Antibody variants against an excisionase-family DNA binding domain protein from Caldicellulosiruptor

Target: MENKKAYTVQEAAKLLSLGKTTIYELIWQNKLKHIKIGRKIIIPETAIQEFIVANTKTNKEWKEEEWNVSIKK

Starting antibody Fv, numbered sequentially along each chain: VH: QVQLVQSGAEVKKPGASVKVSCKASGYTFTDHDMHWVRQAPGQRPEWMGWIGIADGKTKYSQKFQDRVNLTRDTSASTVFMELINLRFEDTAIYYCIRDFKGGPWGQGTLVTVSS VL: EIVLTQSPLSLPVTLGQPASISCRSSQDYENGDLALFLNWFQQRPGQSPRRLIYKASNRDSGVPDRFSGSGSGTDFTLRISRVEAEDIGVYYCMQSMQAPPTFGQGTRLEIK

Predicted starting complex, target first:
């Protein structure tokens, strides 16, 4: 566990409970960092952690987003 | 229903610029991204670029990166493709496409470059 | 960049007969995920392309079951079991696995 620093697309998909297609879409959109060496894609553990942090919302953050949409109206 | 409605056909001289609009409806505009593809007469479609609607980030084909600019107006649910320094070879139908997923392409905008 | 090569480029067929179109990719990732992003499009005369098949073998909504896709690795096939007059047009394979997305040269389907 602690020695694994990098993952394949399939491994990252399993870790995040997402499909492989979704991993590729996130990479395209620059929402998930990656390393490409020739025909190989590697996803560093730090990229997975940064993705989780960036996309984790609390009830407080969720409420603020709803409020901002309402105010804009 | 998802709909992408593009601006009308244009006739331009070499060296001019063109700006094609693509107005989206039937979905949350900022939840999806937009590709642009062109198709010259009798040729295969050719990818020009992509714009992330939420953040405005872009990716461009190396062929077009010095001449194409993609922008969006989120308040109008509209994407714009500008191509500068037009050449005869730029005569093509230009399409906007949501995410390369299923659903309709824009109806296409014919840009004709003639002297 | 990934090059897609279609065969044949022109395909005259008799109505009611089968048709088969090949698409070969110049490369794939080592993990073999190209099939997840291999699409087939139909372009009828005067129209924008319409997606028929995604993920190499899944028919899009509203696509008749006479259309089927198959293949893996770098070799893919679109089949029409019985060609109808409405099938006239140009067929493209397309990959959206990596930038730039690319299309094959197209196969023009014509009725003899």
């Amino acid at each position: 566990m602690e020695n694994k620093k990098a993952y394949t697309v399939q491994e990252a998909a399993k870790l995040l409970s997402l499909g492989k297609t979704t991993i590729y879409e996130l990479i395209w959109q620059n929402k998930l960092k990656h390393i490409k060496i020739g025909r190989k894609i590697i996803i560093p553990e730090t990229a997975i952690q940064e993705f989780i942090v960036a996309n984790t919302k609390t009830n407080k953050e969720w409420k603020e987003e709803e409020w901002n949409v309402s105010i804009k109206k | 229903q998802v709909q992408l409605v593009q601006s009308g056909a244009e006739v331009k001289k070499p060296g001019a610029s063109v700006k094609v609009s693509c107005k989206a409806s039937g979905y949350t505009f900022t939840d999806h991204d937009m590709h642009w593809v062109r198709q010259a007469p009798g040729q295969r479609p050719e990818w020009m670029g992509w714009i992330g609607i939420a953040d405005g980030k872009t990716k461009y084909s190396q062929k077009f990166q010095d001449r194409v600019n993609l922008t969006r107006d989120t308040s109008a649910s509209t994407v714009f493709m500008e191509l500068i320094n037009l050449r005869f070879e730029d005569t093509a139908i230009y399409y906007c496409i949501r995410d390369f997923k299923g659903g309709p392409w824009g109806q296409g905008t014919l840009v004709t470059v003639s002297s | 960049e990934i090059v897609l090569t279609q065969s044949p480029l022109s395909l005259p067929v008799t109505l009611g007969q089968p048709a088969s179109i090949s698409c070969r990719s110049s490369q794939d990732y080592e993990n073999g995920d190209l099939a997840l992003f291999l699409n087939w499009f139909q372009q009828r005369p005067g129209q924008s392309p319409r997606r028929l098949i995604y993920k190499a073998s899944n028919r899009d909504s509203g696509v008749p079951d006479r259309f089927s896709g198959s293949g893996s690795g770098t070799d893919f096939t679109l089949r029409i079991s019985r060609v109808e007059a409405e099938d006239i047009g140009v067929y493209y394979c397309m990959q959206s696995m990596q930038a730039p997305p690319t299309f094959g040269q197209g196969t023009r389907l014509e009725i003899k």

Every structure and outcome here came from a computer prediction, and none was measured in an assay.

1. Light-chain E30H with P101M was called no different from the parent sequence in predicted binding, and neither swap was kept. In CDR-L1, His30 lay against target Lys40 but lost the backbone hydrogen bond that Glu30 had made with target Arg39. In CDR-L3, Met101 only grazed target Trp28, where the proline had packed. Heavy-chain Lys101 lost its salt bridge to target Glu25, while heavy-chain Phe100 settled against target Glu25, Trp28 and Gln29, so gains may have offset losses.

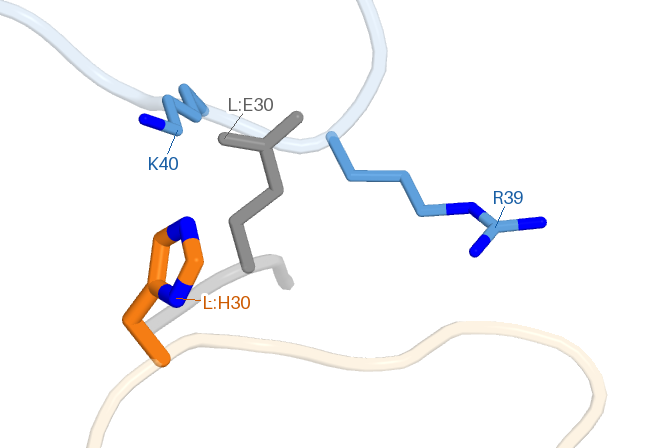
Light-chain E30H near target Arg39 and Lys40, with the old side chain in gray, the new one in orange and target residues in blue. The close-ups each come from a single predicted structure, whose polar contacts are dashed; the text goes by what most predictions agree on, which may be fewer bonds.

2. Light-chain N31E appeared to have no real effect on predicted binding and was set aside. This CDR-L1 position gave up a hydrogen bond to target Tyr24 for a salt bridge to target Lys20, and light-chain Glu30 picked up contact with target Lys40. It looked like an even trade of polar interactions.

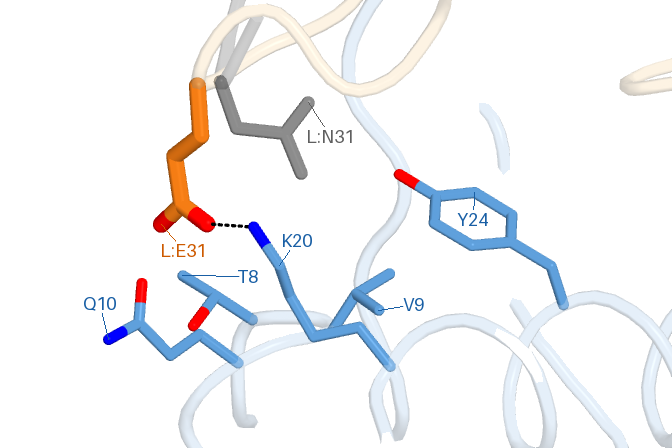
Light-chain N31E with target Thr8, Val9, Gln10, Lys20 and Tyr24.

3. Light-chain F37L, summed up briefly, was much worse in predicted binding and was dropped. Phe37, in CDR-L1, had rested against Thr21 and Tyr24 on a target helix. With leucine, the antibody could not be placed reliably. Leucine is also hydrophobic, so I suspect the size and flat face of the ring mattered.

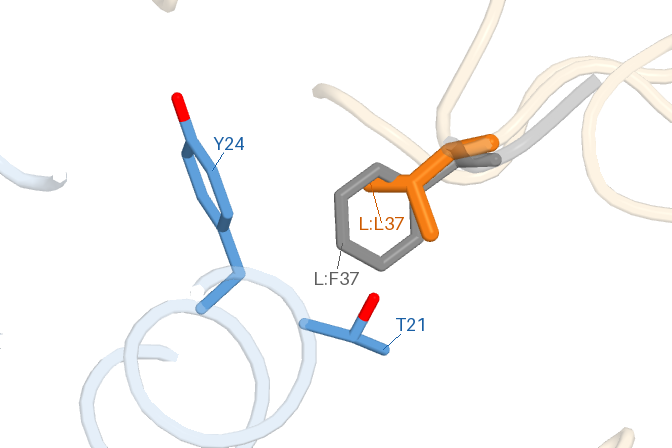
Light-chain F37L laid onto the parent's pose, beside target Thr21 and Tyr24.

4. From what the model said, light-chain F37E likely diminished binding severely, so the parent sequence stayed. Again no trustworthy complex emerged. Glutamate removed the ring from target Thr21 and Tyr24 and would have put a charge, costly to strip of water, in its place.

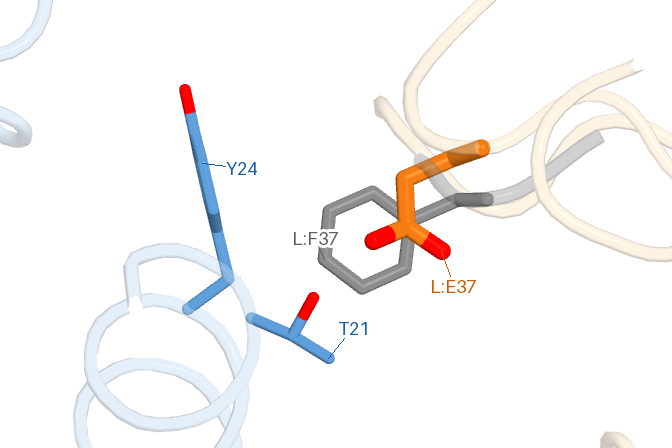
Light-chain F37E superimposed on the parent's pose, with target Thr21 and Tyr24.

5. Light-chain D33E with L36P was predicted to weaken binding greatly and was discarded. In CDR-L1, Asp33 had packed against target Lys20 and Tyr24, forming a salt bridge with the first and a hydrogen bond with the second. Light-chain Leu36 had also touched that lysine. The variant had no dependable pose. A longer acid might have overshot its partners, or proline might have distorted the loop, but the two effects could not be separated.

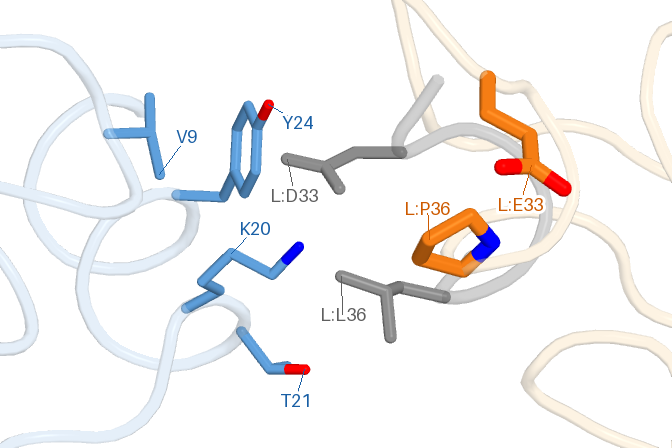
Light-chain D33E and L36P laid onto the parent's pose, near target Val9, Lys20, Thr21 and Tyr24.

6. The antibody with heavy-chain K57S was a stronger predicted binder and became the parent sequence. Neither lysine nor serine at this CDR-H2 position touched the target consistently, so the contacts did not explain the gain. Shedding a positive charge might have helped against a lysine-rich target, though that is conjecture.

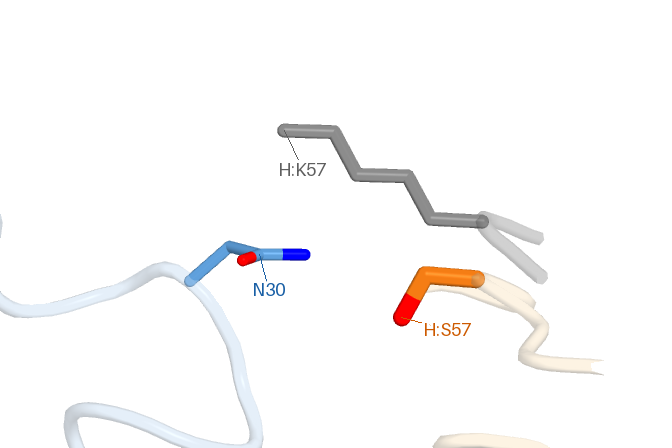
Heavy-chain K57S with target Asn30.

7. Light-chain F37L, now on the Ser57 parent sequence, was called far worse in predicted binding and was dropped again. The ring's packing on target Thr21 and Tyr24 gave way to an uncertain pose, as before. The heavy-chain improvement evidently could not make up for it.

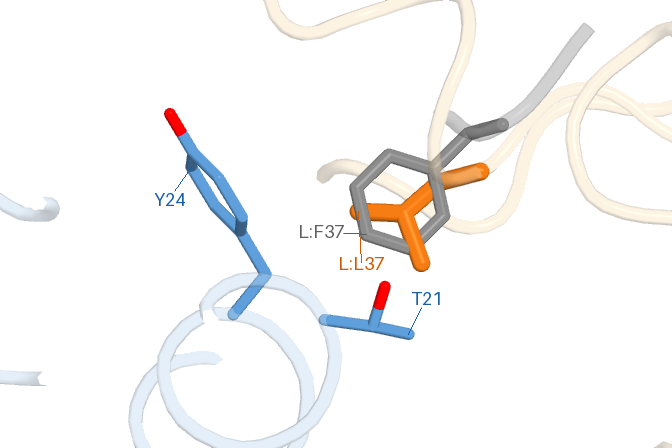
Light-chain F37L beside target Thr21 and Tyr24.

8. Light-chain Q98E with P101I appeared to improve predicted binding, and both CDR-L3 swaps were carried forward. Gln98 had hydrogen-bonded to Lys36 on a target strand, and glutamate, similar in shape but charged, made that a salt bridge. Ile101 kept the packing on target Trp28. Light-chain Tyr29 left target Tyr24 and Arg39 and hydrogen-bonded to target Lys36, while light-chain Met97 gained contact with target Tyr24. Light-chain Asp28 lost a backbone hydrogen bond to target Arg39. The salt bridge was a plausible source of the gain, but neither swap was tested alone.

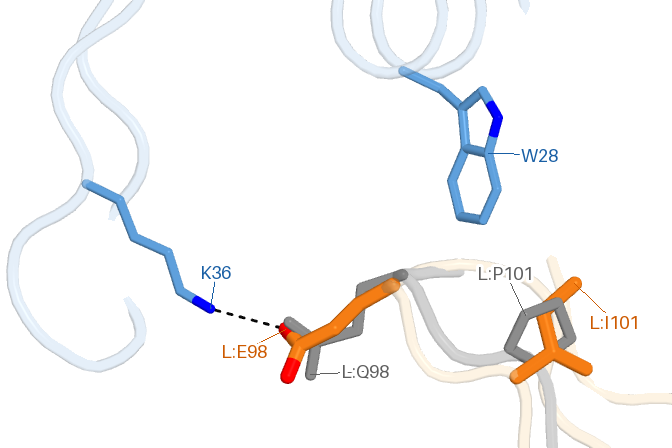
Light-chain Q98E and P101I with target Trp28 and Lys36.

9. Heavy-chain K59E with light-chain D33N was, in short, much worse for predicted binding, and neither was retained. Lys59, in CDR-H2, had lain against target Trp28 and hydrogen-bonded to its backbone, a bond that glutamate's side chain could not donate. Light-chain Asn33 kept the shape of aspartate but lacked the charge to pair with target Lys20. Either loss could have been why no convincing pose was found.

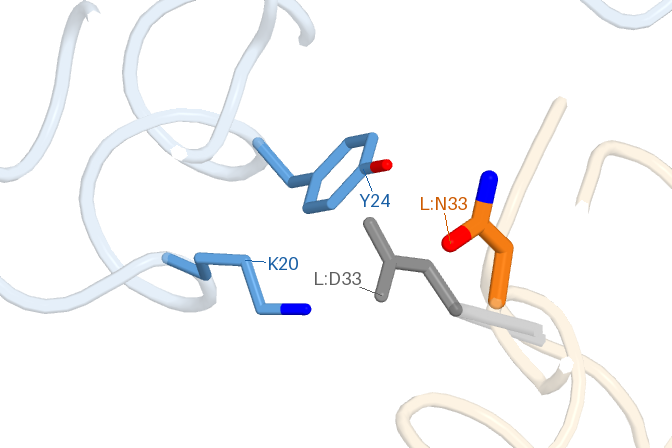
Light-chain D33N laid onto the parent's pose, with target Lys20 and Tyr24.

10. According to the model, light-chain M97W likely diminished binding, so methionine stayed. Tryptophan at this CDR-L3 position still packed on target Tyr24, but the contacts of CDR-L1 shifted. Light-chain Tyr29 lost its packing on target Lys36 and Ile41 and met target Arg39 instead, and light-chain Glu30 came away from target Lys40. The bulkier ring may have crowded the neighboring loop.

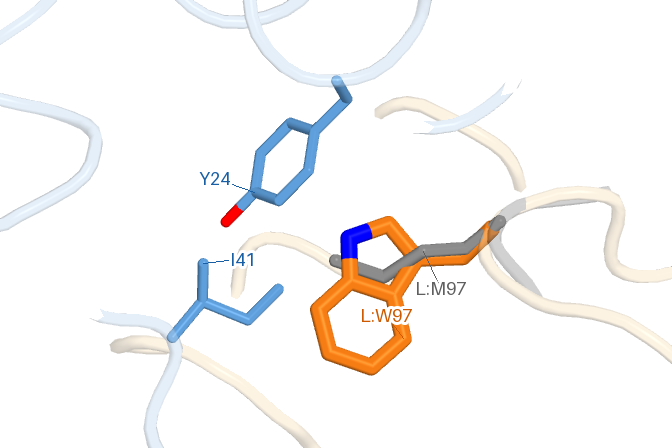
Light-chain M97W with target Tyr24 and Ile41.

11. Light-chain F37T with I101W was predicted to weaken binding and was not kept. Thr37 made no lasting contact where phenylalanine had met target Thr21 and Tyr24, while Trp101 still packed on target Trp28. Heavy-chain Phe100 moved onto target Thr21 and Tyr24, and heavy-chain Asp99 came close to target Glu25, a like charge. The substitute ring may explain why this variant lost less than the others at position 37, though the second swap clouded the comparison.

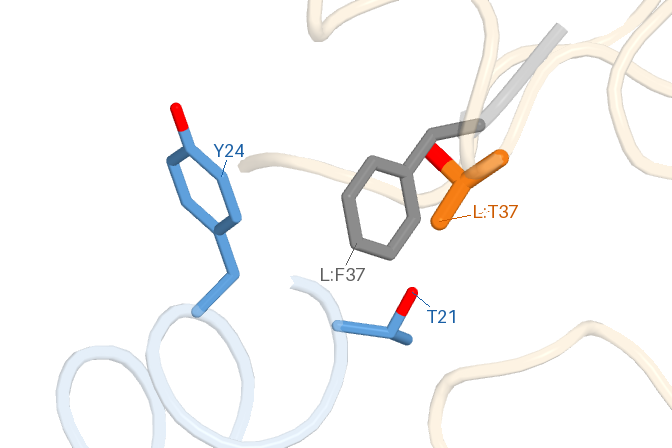
Light-chain F37T beside target Thr21 and Tyr24.

12. The antibody with heavy-chain K59T and light-chain L36W was a far weaker predicted binder than the parent sequence, which stood. Thr59 preserved both the packing and the backbone hydrogen bond at target Trp28. Trp36 lay on target Thr21, whereas leucine had touched target Lys20 and Tyr24. Heavy-chain Asp33 lost its hydrogen bond to target Gln29, and heavy-chain Trp47 came off target Trp28. New contacts, including a salt bridge from heavy-chain Asp55 to target Lys31, did not compensate. I read this as a shifted fit that neither swap could be singled out for.

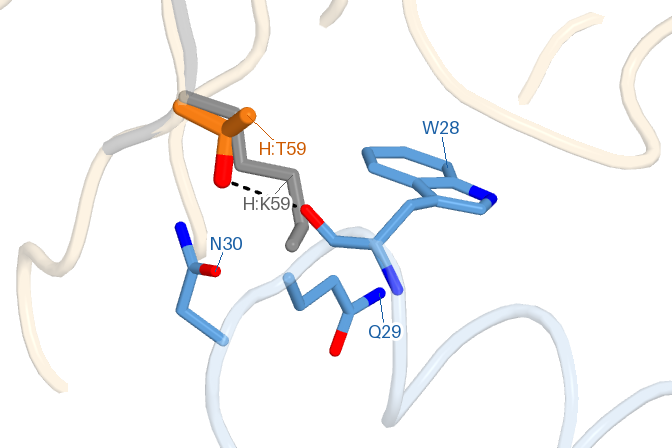
Heavy-chain K59T with target Trp28, Gln29 and Asn30, the parent antibody laid onto the new pose.

13. Light-chain D28G with E30Q was called much worse in predicted binding and was discarded. Asp28 had only brushed target Arg39, while Glu30 had bonded to it backbone to backbone and packed on target Lys40. The model could not settle on a pose. Removing two negative charges beside this basic patch may have cost attraction, and glycine may have loosened CDR-L1. The earlier variant carrying His30 had held level, so glutamate there was not always required.

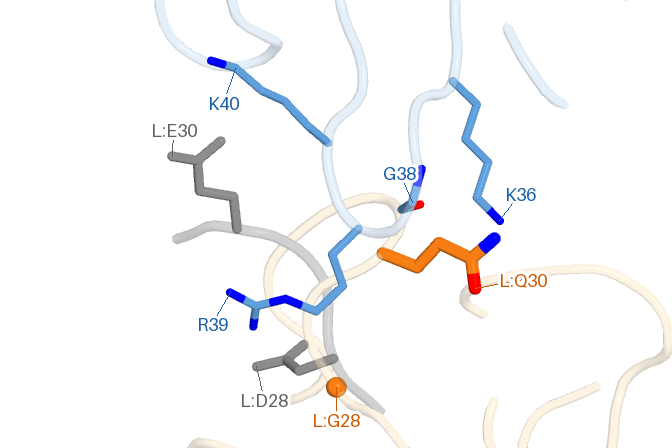
Light-chain D28G and E30Q laid onto the parent's pose, near target Lys36, Gly38, Arg39 and Lys40.

14. Light-chain Y29N with N31E appeared to improve predicted binding, and this variant became the parent sequence. Asn29 gave up the tyrosine's contacts with target Lys36 and Ile41 and hydrogen-bonded to target Tyr24. Asn31 by now had no regular partner, but Glu31 packed on target Thr8 and Val9, hydrogen-bonded to the backbone of target Val9 and Gln10, and formed a salt bridge with target Lys20. Light-chain Glu30 added packing on target Arg39, while light-chain Met97 left target Tyr24. An acid suits the exposed backbone NH groups at the start of a helix. Still, N31E alone had been neutral earlier, so the gain may have depended on Asn29 or on the intervening swaps.

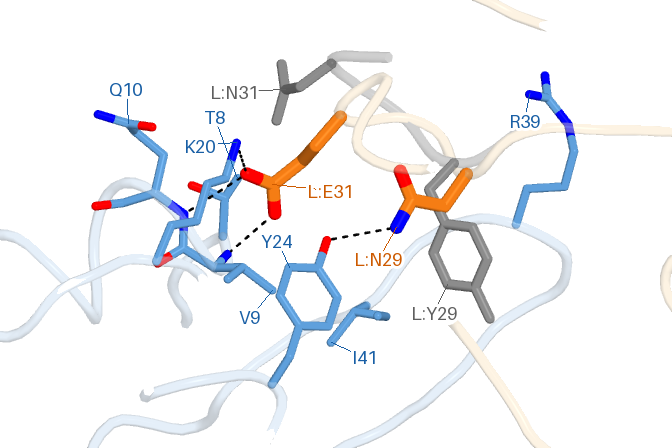
Light-chain Y29N and N31E with target Thr8, Val9, Gln10, Lys20, Tyr24, Arg39 and Ile41.

15. Heavy-chain K59D with light-chain D33L was, simply put, far worse in predicted binding and was not adopted. No reliable pose was obtained. Aspartate could not donate the lysine's hydrogen bond to the backbone of target Trp28, and leucine could make neither the salt bridge to target Lys20 nor the hydrogen bond to target Tyr24. Either or both may have been responsible.

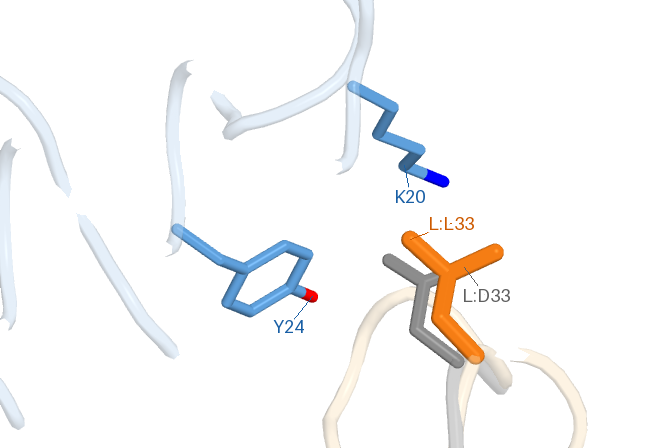
Light-chain D33L superimposed on the parent's pose, with target Lys20 and Tyr24.

The best design was variant 14, carrying heavy-chain K57S and light-chain Y29N, N31E, Q98E and P101I. Its interface was modelled with confidence, and its predicted binding was far better than that of the starting antibody.

Final sequence: VH: QVQLVQSGAEVKKPGASVKVSCKASGYTFTDHDMHWVRQAPGQRPEWMGWIGIADGSTKYSQKFQDRVNLTRDTSASTVFMELINLRFEDTAIYYCIRDFKGGPWGQGTLVTVSS VL: EIVLTQSPLSLPVTLGQPASISCRSSQDNEEGDLALFLNWFQQRPGQSPRRLIYKASNRDSGVPDRFSGSGSGTDFTLRISRVEAEDIGVYYCMQSMEAPITFGQGTRLEIK

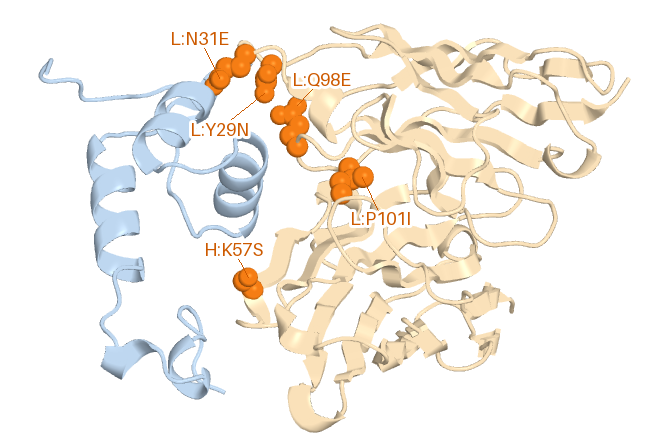
The final complex, with the target in pale blue, the antibody in pale orange and the side chains that differ from the start as orange spheres.

The predictions favored a close fit around two aromatic residues of the target. Trp28 was enclosed by heavy-chain His35, Trp47, Trp50 and Lys59 and light-chain Ala99 and Ile101, with heavy-chain Asp33 hydrogen-bonding to the adjacent target Gln29. Target Tyr24, together with Thr21, was best served by phenylalanine at light-chain 37, and it also made hydrogen bonds with light-chain Asn29 and Asp33.

Around that core, the predictions favored acids facing the target's basic residues: light-chain Glu31 and Asp33 at Lys20, Glu98 at Lys36, and Asp28 and Glu30 along Arg39 and Lys40. They also preferred serine to lysine at heavy-chain 57, for reasons the contacts left open.

The clearest things to avoid were losing the ring at light-chain 37 and putting tryptophan at light-chain 97. Variants that replaced light-chain Asp33, light-chain Leu36 or heavy-chain Lys59, or removed the acids at light-chain 28 and 30 together, were also predicted to bind much more weakly. Those swaps always came in pairs, so the cost of each remained uncertain.